# Fitting a helix to the β-sheet of a DUF4251 protein

How does a helix grip a surface that is only partly greasy? The site on this target, a DUF4251 domain-containing protein from Flavobacteriaceae, consists mostly of β-strands, where hydrophobic side chains mingle with serines, amides and lysines. A binder must cover the nonpolar patches while accommodating polar neighbours that would otherwise bond to water.

Target sequence: MKTKLITTMVCLLITSILCGQTKAEERIIKEQSSEKQYLKIKEMVNSGAFRVDVKFVQPMGGSSINRYGDGYYLKISSKTVECNLPYFGEVHTSGYGNGRGIVLDATYENYEVNCKDKKQKIVIKFKANNELENYDIILTVFKNGNSSFSVQSINRNTISYSGKISSIS

Starting binder: SAEYERRKARLTERNGRIMKRLQRRLDRARKRGDRKLAKRVKKRMMFTNMDFLGNLANLSDEYGVQ

Modelled complex:
């Protein structure tokens, strides 16, 4: 009777240990996959040639707006930034507000890349201008390729965008 | 799905609460003339929104929502 009970308890303990090893192996595989994703993103950003296709627009103080498939984007290539972005918010010094989007095709300035390796994200900052306004842009890229960026101008309320990053071929 | 809409609403509500708190902090900093604190709070509000949008995009990916 006691021998059968001891054998049963040992079998339960072995089964529990094997289940724990399987969970630990799954965690290691997920961590290695996560690091591979992040390395791919770092390579894409370091290439200096990528685009973010916009899905969500977040006006300051407002609700998010889904603009997926409407052709809005932010593109970095060589030493240039190109974008076509919708705008929703107050315009402080220009004559017109909500209908005027943000369009850039310019050489960027003060381009900074900060890799937050522990958080597996990359923060990119730069300045750019068109004939109308000067913009400060901060872009955050996550390991899964989802990206968010803000566009700041003295003439407008800050606005944020999100979407998916991809390489430029 | 109903689960996606509930989780989206929760993320949106949480972000709204954080942004309201930060707006009050910004207003107080401006009233005191504390330009350095006002700058820091505006920066935190900006990153808060960017993080929210990232989380929203991740949620839509999880449920296959366009």
């Amino acid at each position: 009777m006691k021998t059968k009970l001891i054998t049963t308890m040992v079998c339960l303990l072995i089964t529990s240990i094997l289940c724990g090893q399987t969970k630990a192996e799954e965690r290691i595989i997920k961590e290695q996959s996560s690091e591979k994703q992040y390395l791919k993103i770092k390579e894409m950003v370091n290439s200096g040639a990528f685009r973010v296709d916009v899905k969500f627009v977040q006006p300051m103080g407002g609700s998010s707006i889904n603009r997926y498939g409407d052709g809005y984007y932010l593109k970095i290539s060589s030493k240039t930034v190109e974008c076509n972005l919708p705008y929703f918010g107050e315009v402080h010094t220009s004559g017109y507000g909500n209908g005027r989007g943000i369009v850039l095709d310019a050489t960027y300035e003060n381009y900074e890349v900060n890799c937050k390796d522990k958080k597996q994200k990359i923060v990119i900052k730069f300045k750019a201008n068109n004939e109308l306004e000067n913009y400060d842009i901060i872009l955050t890229v996550f390991k899964n390729g989802n990206s968010s960026f803000s566009v700041q101008s003295i003439n407008r309320n800050t606005i944020s965008y999100s979407g998916k990053i991809s390489s430029i071929s | 799905s109903a689960e996606y809409e509930r989780r989206k609403a929760r993320l949106t509500e949480r972000n709204g609460r954080i942004m309201k708190r930060l707006q009050r902090r910004l207003d107080r900093a401006r009233k005191r003339g504390d330009r350095k604190l006002a700058k820091r709070v505006k920066k935190r509000m900006m990153f808060t929104n960017m993080d929210f949008l990232g989380n929203l995009a991740n949620l839509s990916d999880e449920y296959g929502v366009q």

The binder, a 66-residue miniprotein, meets the site mainly through its second helix and tail. All structures and binding outcomes here come from computation, and none has been measured. Each variant mutates the running best and is compared with it.

## 1. Q66M

The binder's terminal Q66 rests against target Y68 and hydrogen-bonds to it, while its backbone bonds to target N66. Should we worry that methionine might wreck binding?

Result: No, predicted binding is about the same, and the starting design remains the running best. M66 keeps the packing and backbone bond but gives up the bond to Y68, which seems dispensable. Binder F52 also loses touch with target Q58.

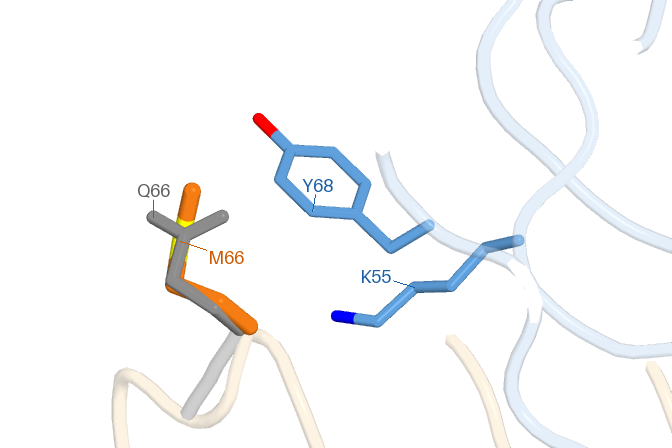
Q66M near target K55 and Y68, with the old side chain in gray, the new one in orange and target residues in blue. Throughout, dashed lines are the polar contacts of just the one model drawn; the description keeps to bonds found in a majority of the models.

## 2. D51T

Binder D51 sits in the second helix without any lasting target contact. Is threonine harmful or helpful here?

Result: Neither, according to the model, so D51 stays. T51 makes no lasting contact either, which probably explains why removing the charge matters so little.

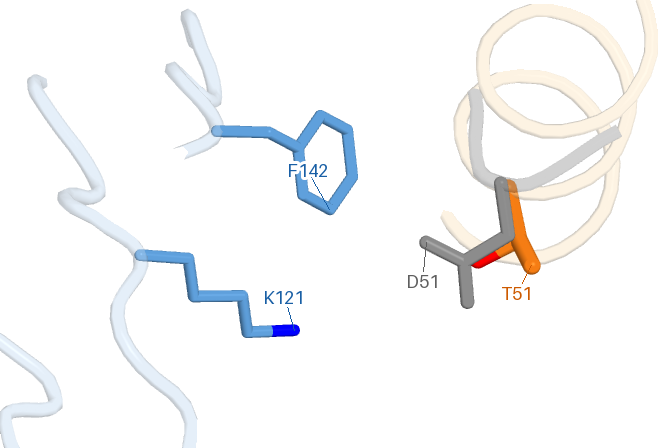
D51T with target K121 and F142.

## 3. A57L

Binder A57, further along that helix, touches only target N146. In which direction does leucine push binding?

Result: Sharply upward, in the prediction, and A57L becomes the running best. L57 keeps N146 and reaches target K55, F56, S162 and G163, while binder L53 gains a backbone hydrogen bond to S162. Leucine probably fills space that alanine leaves empty. Glycine has no side chain, so G163 may offer room to settle close to the sheet.

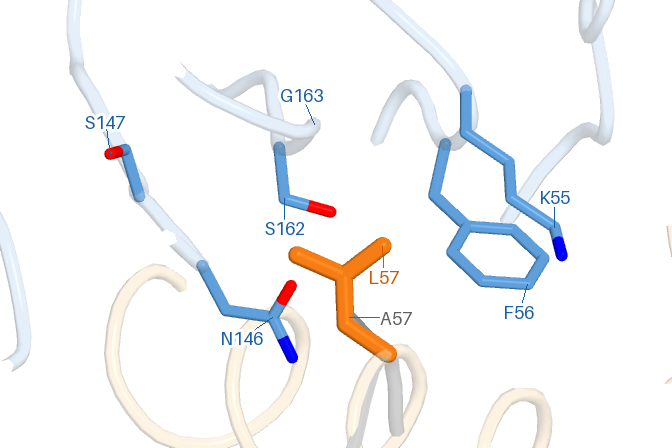
A57L among target K55, F56, N146, S147, S162 and G163.

## 4. L57F

Binder L57 now nestles among target K55, F56, N146, S162 and G163. Which label suits phenylalanine here: beneficial, detrimental or neutral?

Result: Detrimental, with a large predicted loss, so leucine stays. F57 retains most of those neighbours but trades S162 for K164. A broad, rigid ring may be unable to sit where leucine does, suggesting that shape matters as well as hydrophobicity.

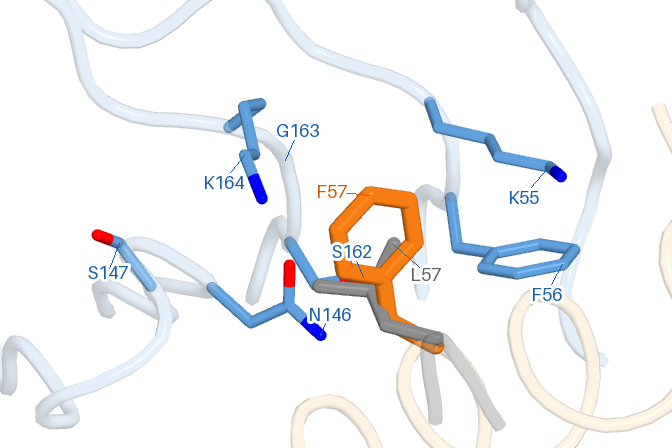
L57F among target K55, F56, N146, S162, G163 and K164.

## 5. F52R

In the running best, binder F52 lies against target Q58 and S64. Is the binder weaker or stronger with arginine there?

Result: Much weaker, the model predicts, and F52 is kept. R52 hydrogen-bonds to S64 but no longer packs against either residue, and binder L53 loses its backbone bond to target S162. An exposed hydrogen bond, competing with water, is probably a poor substitute for the ring's flat surface.

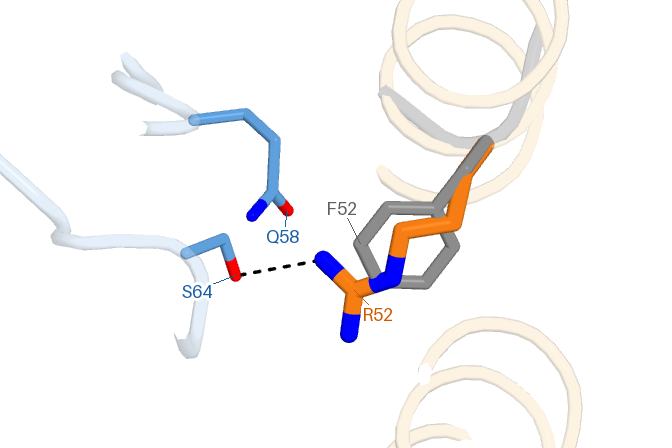
F52R beside target Q58 and S64.

## 6. Y4F

Y4, in the binder's first helix, only grazes target F56. Is there reason to fear removing its hydroxyl with Y4F?

Result: No, the mutation seems to leave computed binding alone and is not carried forward. F4 has no persistent target contact. The backbone bond from binder L53 to target S162 disappears here too, so its loss alone is unlikely to explain the F52R result.

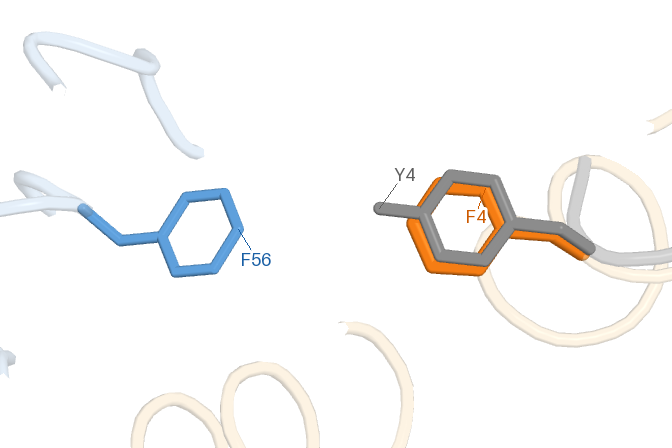
Y4F near target F56.

## 7. G54V

Binder G54, in the second helix, makes a backbone hydrogen bond to target S148. Is giving it a valine side chain harmful or helpful?

Result: Helpful, apparently. Predicted binding improves, and the running best now carries both A57L and G54V. V54 replaces the hydrogen bond with packing against target F142 and S148. Binder L53 gains contact with target F56, while binder S60 loses it. The likely benefit is covering an aromatic patch that glycine cannot reach.

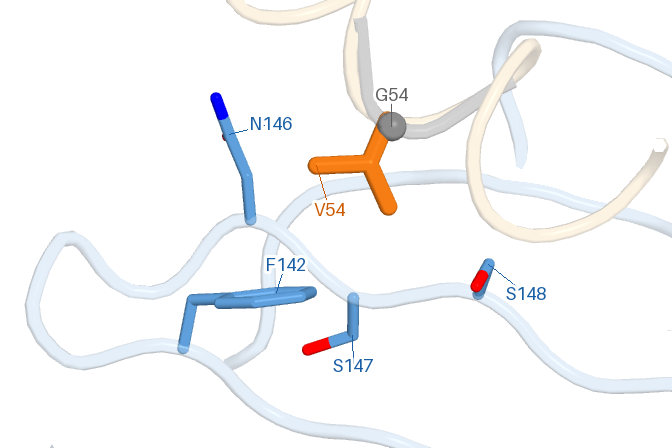
G54V with target F142, N146, S147 and S148.

## 8. L53F

Binder L53 sits mid-interface against target F56, Q58, S160, Y161 and S162, with a backbone bond to S162. Which way does phenylalanine move binding?

Result: Steeply downward in the model, so L53 stays. F53 touches only Q58 and S162. Nearby, binder M46 loses target Q152, binder N49 loses Q58, and binder M50 loses its backbone bond to target S148. Such widespread losses suggest that the ring is too bulky to let the helix seat properly.

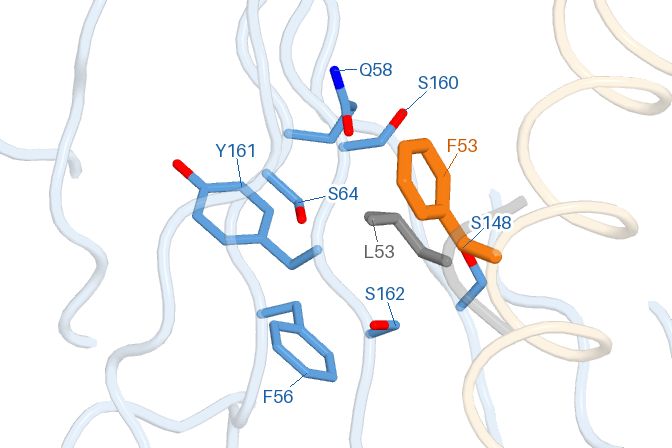
L53F among target F56, Q58, S160, Y161 and S162.

## 9. L56P

Binder L56 leans on target F56 from within the second helix. Would you call proline here beneficial, detrimental or neutral?

Result: Detrimental, and predicted to be severely so. The running best is unchanged. P56 still touches F56, but the interface rearranges: binder M19 meets target M60 and G61, binder N49 bonds to the backbone of target Q58, and binder F52 leaves Q58. Proline lacks the amide hydrogen that a helix needs, so backbone distortion is the likely cause.

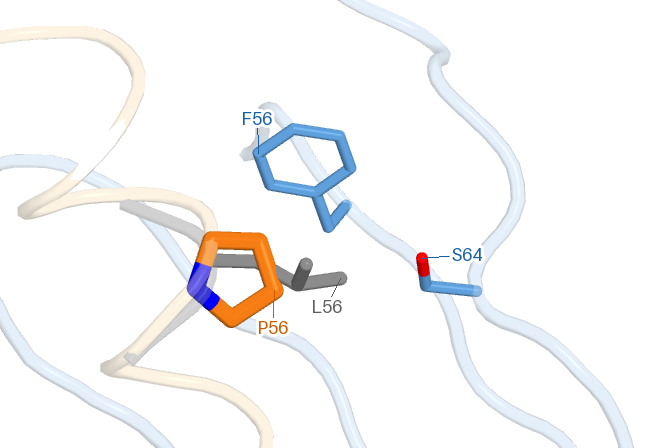
L56P near target F56 and S64.

## 10. L56R

Arginine is next to replace binder L56, whose packing partner is target F56. Does it make a weaker or stronger binder?

Result: Neither, by prediction, and leucine remains. R56 still packs against F56 and adds a hydrogen bond to target S64. Its hydrocarbon stem can probably stand in for leucine, with the new bond bringing no evident net gain.

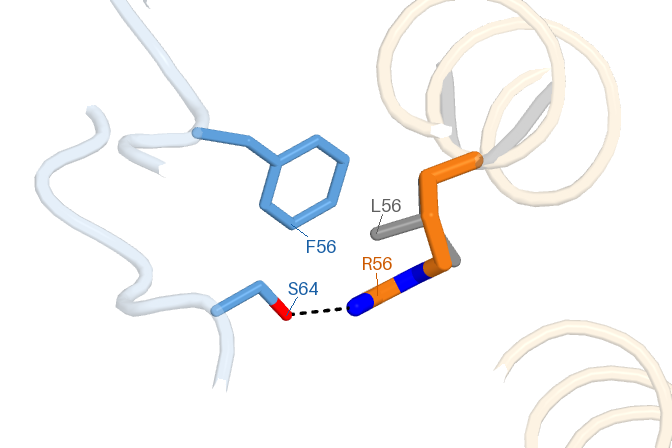
L56R near target F56 and S64.

## 11. L56M

Methionine offers an unbranched alternative to binder L56 against target F56. Should we be nervous about the swap?

Result: No, modelled binding holds steady, and the running best stands. M56 keeps the same contact. Leucine, arginine and methionine all favor helices, so this position seems to need a regular backbone more than a particular side chain.

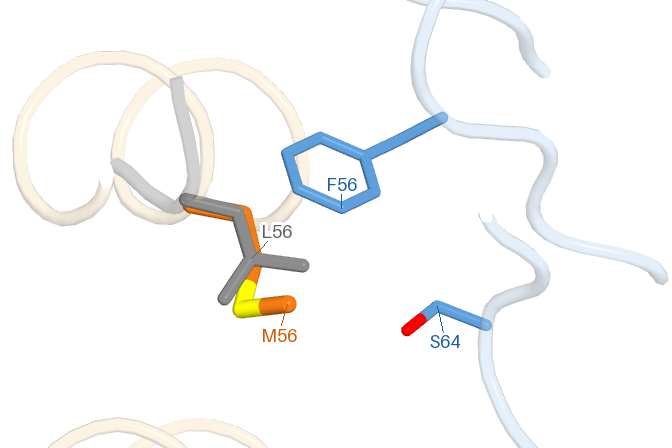
L56M near target F56 and S64.

## 12. L53E

Binder L53 spans target F56, Q58 and the S160–S162 strand. Does a negatively charged glutamate harm or help?

Result: It harms, with a large computed drop, and is not kept. E53 hydrogen-bonds to S160 and S162 and to the backbone of Y161 and S162, yet loses F56. Binder M50 also loses its bond to target S148 and its packing on S150. The new bonds probably cannot repay the cost of stripping water from a carboxylate.

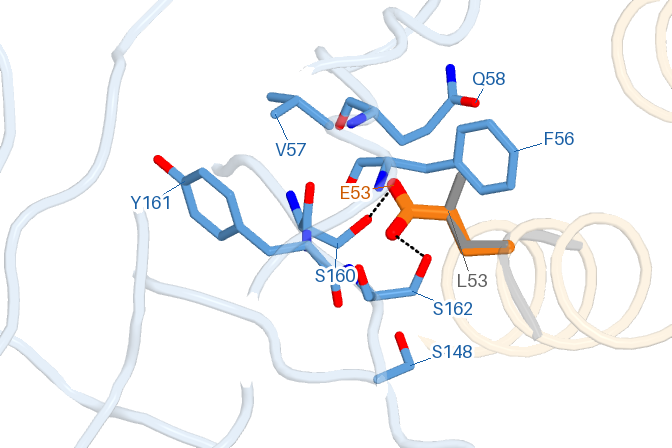
L53E among target F56, Q58, S160, Y161 and S162.

## 13. F47Y

Binder F47, earlier in the second helix, covers target I138. Where does adding a hydroxyl with F47Y send binding?

Result: Nowhere; the prediction stays put, and so does F47. Y47 covers I138 as well. The shared ring presumably does the work, and the hydroxyl finds no steady partner.

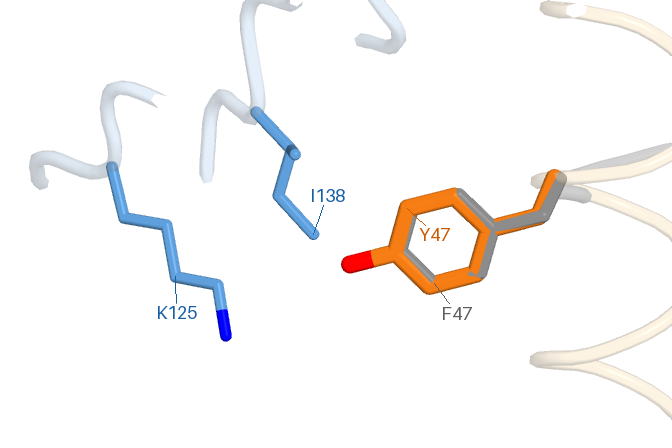
F47Y beside target K125 and I138.

## 14. L57M

Binder L57 contacts target K55, F56, N146, S162 and G163. Pick a label for methionine: beneficial, detrimental or neutral?

Result: Neutral in the model, so L57 is retained. M57 keeps all those partners, including the S162 that phenylalanine loses. Binder V54 gains target S147, while binder L53 loses F56. A flexible chain of roughly leucine's size seems able to fill the same space.

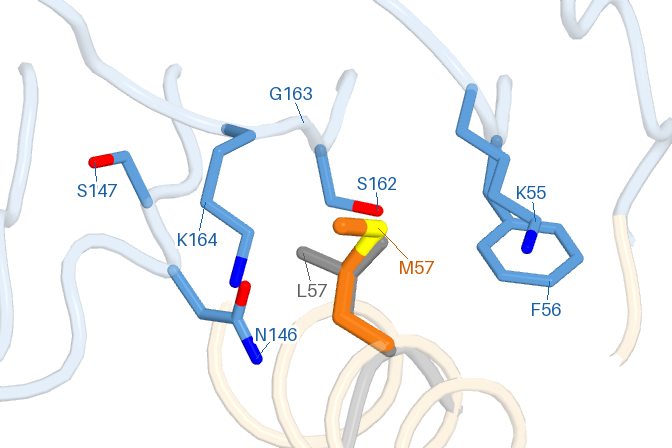
L57M among target K55, F56, N146, S162 and G163.

## 15. D61K

Near the end of the second helix, binder D61 hydrogen-bonds to target N146 and forms a salt bridge with target K164. Weaker or stronger: the binder with lysine instead?

Result: Neither, as computed, and D61 stays. K61 loses both interactions and puts a positive charge near K164. Water may screen these charges, and flexible lysines can bend apart, which would soften the repulsion.

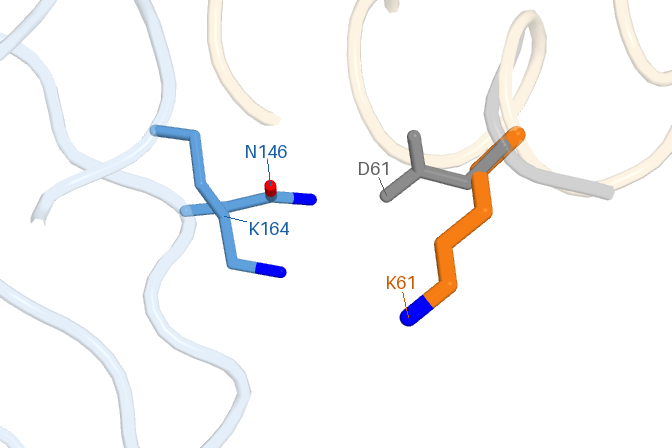
D61K near target N146 and K164.

## 16. L53R

Arginine brings length and positive charge to binder position 53, where leucine packs against target F56, Q58 and S160–S162. Should we worry about it?

Result: Yes, binding is predicted to worsen greatly, and leucine stays. R53 holds only Q58, and binder M46, N49 and M50 lose the same contacts as with L53F. Binder F47 gains target V123, binder N49 bonds to target S160, and binder K43 approaches the like-charged target K125. The helix appears to shift. Taken together, the substitutions here suggest a snug site that accepts neither bulk nor charge.

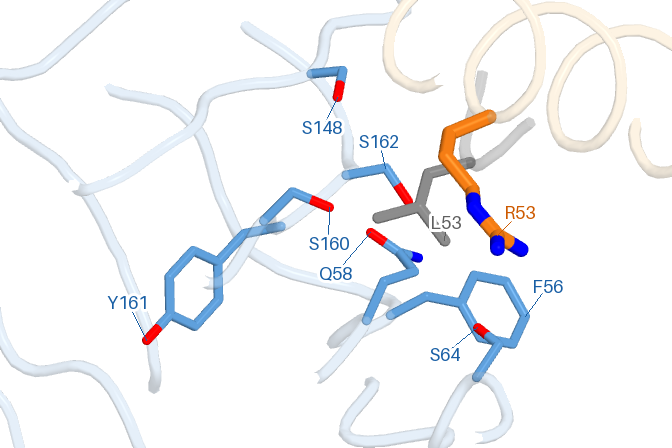
L53R among target F56, Q58, S160, Y161 and S162.

## 17. D61L

Leucine removes the carboxylate that binder D61 presents to target N146 and K164. Is that harmful or helpful?

Result: Neither, apparently, with predicted binding little changed and D61 retained. L61 merely brushes target N144 and N146. Since lysine is also tolerated, the salt bridge probably contributes little.

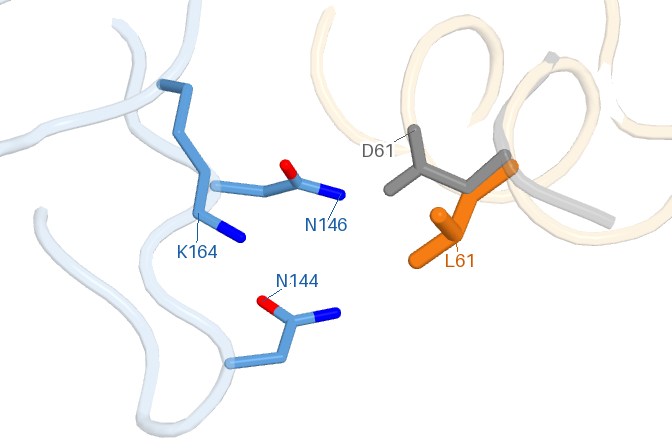
D61L near target N144, N146 and K164.

## 18. Q66I

Binder Q66 packs against and hydrogen-bonds to target Y68, with its backbone bonded to target N66. In which direction does isoleucine push binding?

Result: Neither way, in the prediction, so Q66 remains. Like methionine, I66 preserves the packing and backbone bond without hydrogen-bonding to Y68. The tail seems fairly indifferent to side-chain polarity here.

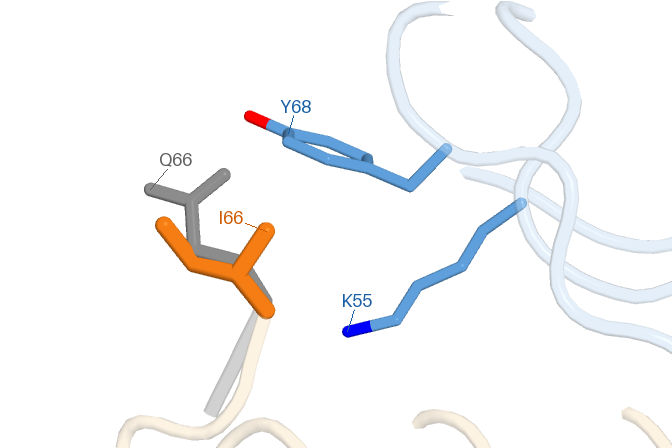
Q66I near target K55 and Y68.

## What this target wants

The best design carries A57L and G54V. It is predicted to bind far better than the start, with a confidently modelled interface.

Final binder: SAEYERRKARLTERNGRIMKRLQRRLDRARKRGDRKLAKRVKKRMMFTNMDFLVNLLNLSDEYGVQ

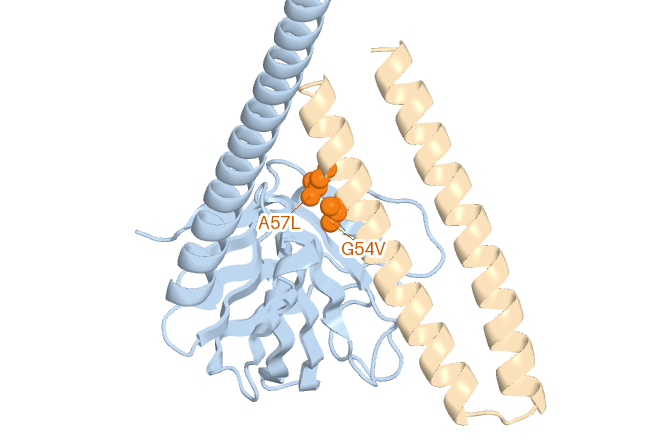
The final complex, with the target in pale blue, the binder in pale orange and the mutated side chains as orange spheres.

The predictions favor a helix that presents well-fitted aliphatic side chains to the sheet, even where the target is polar. Binder position 53 does best with leucine, spanning target F56, Q58 and S160–S162. Position 57 suits leucine or methionine over target S162 and G163, and position 54 prefers valine to glycine against target F142 and S148. Phenylalanine at binder position 52 is worth keeping over arginine.

Binder M46 and M50 extend the interface across target I138 and S150, while binder N49, N58, S60 and V65 supply further contacts, though none of these is tested by mutation. Either phenylalanine or tyrosine serves at binder position 47. Positions 4, 51, 61 and 66 tolerate the substitutions tried, and position 56 accepts helix-friendly side chains that reach target F56.

The predictions argue against phenylalanine at binder positions 53 and 57, charge at 53 and proline at 56. They also discourage trading close packing for hydrogen bonds at 52 or 53. On this sheet, they reward filling empty space with a nonpolar side chain of the right size and shape.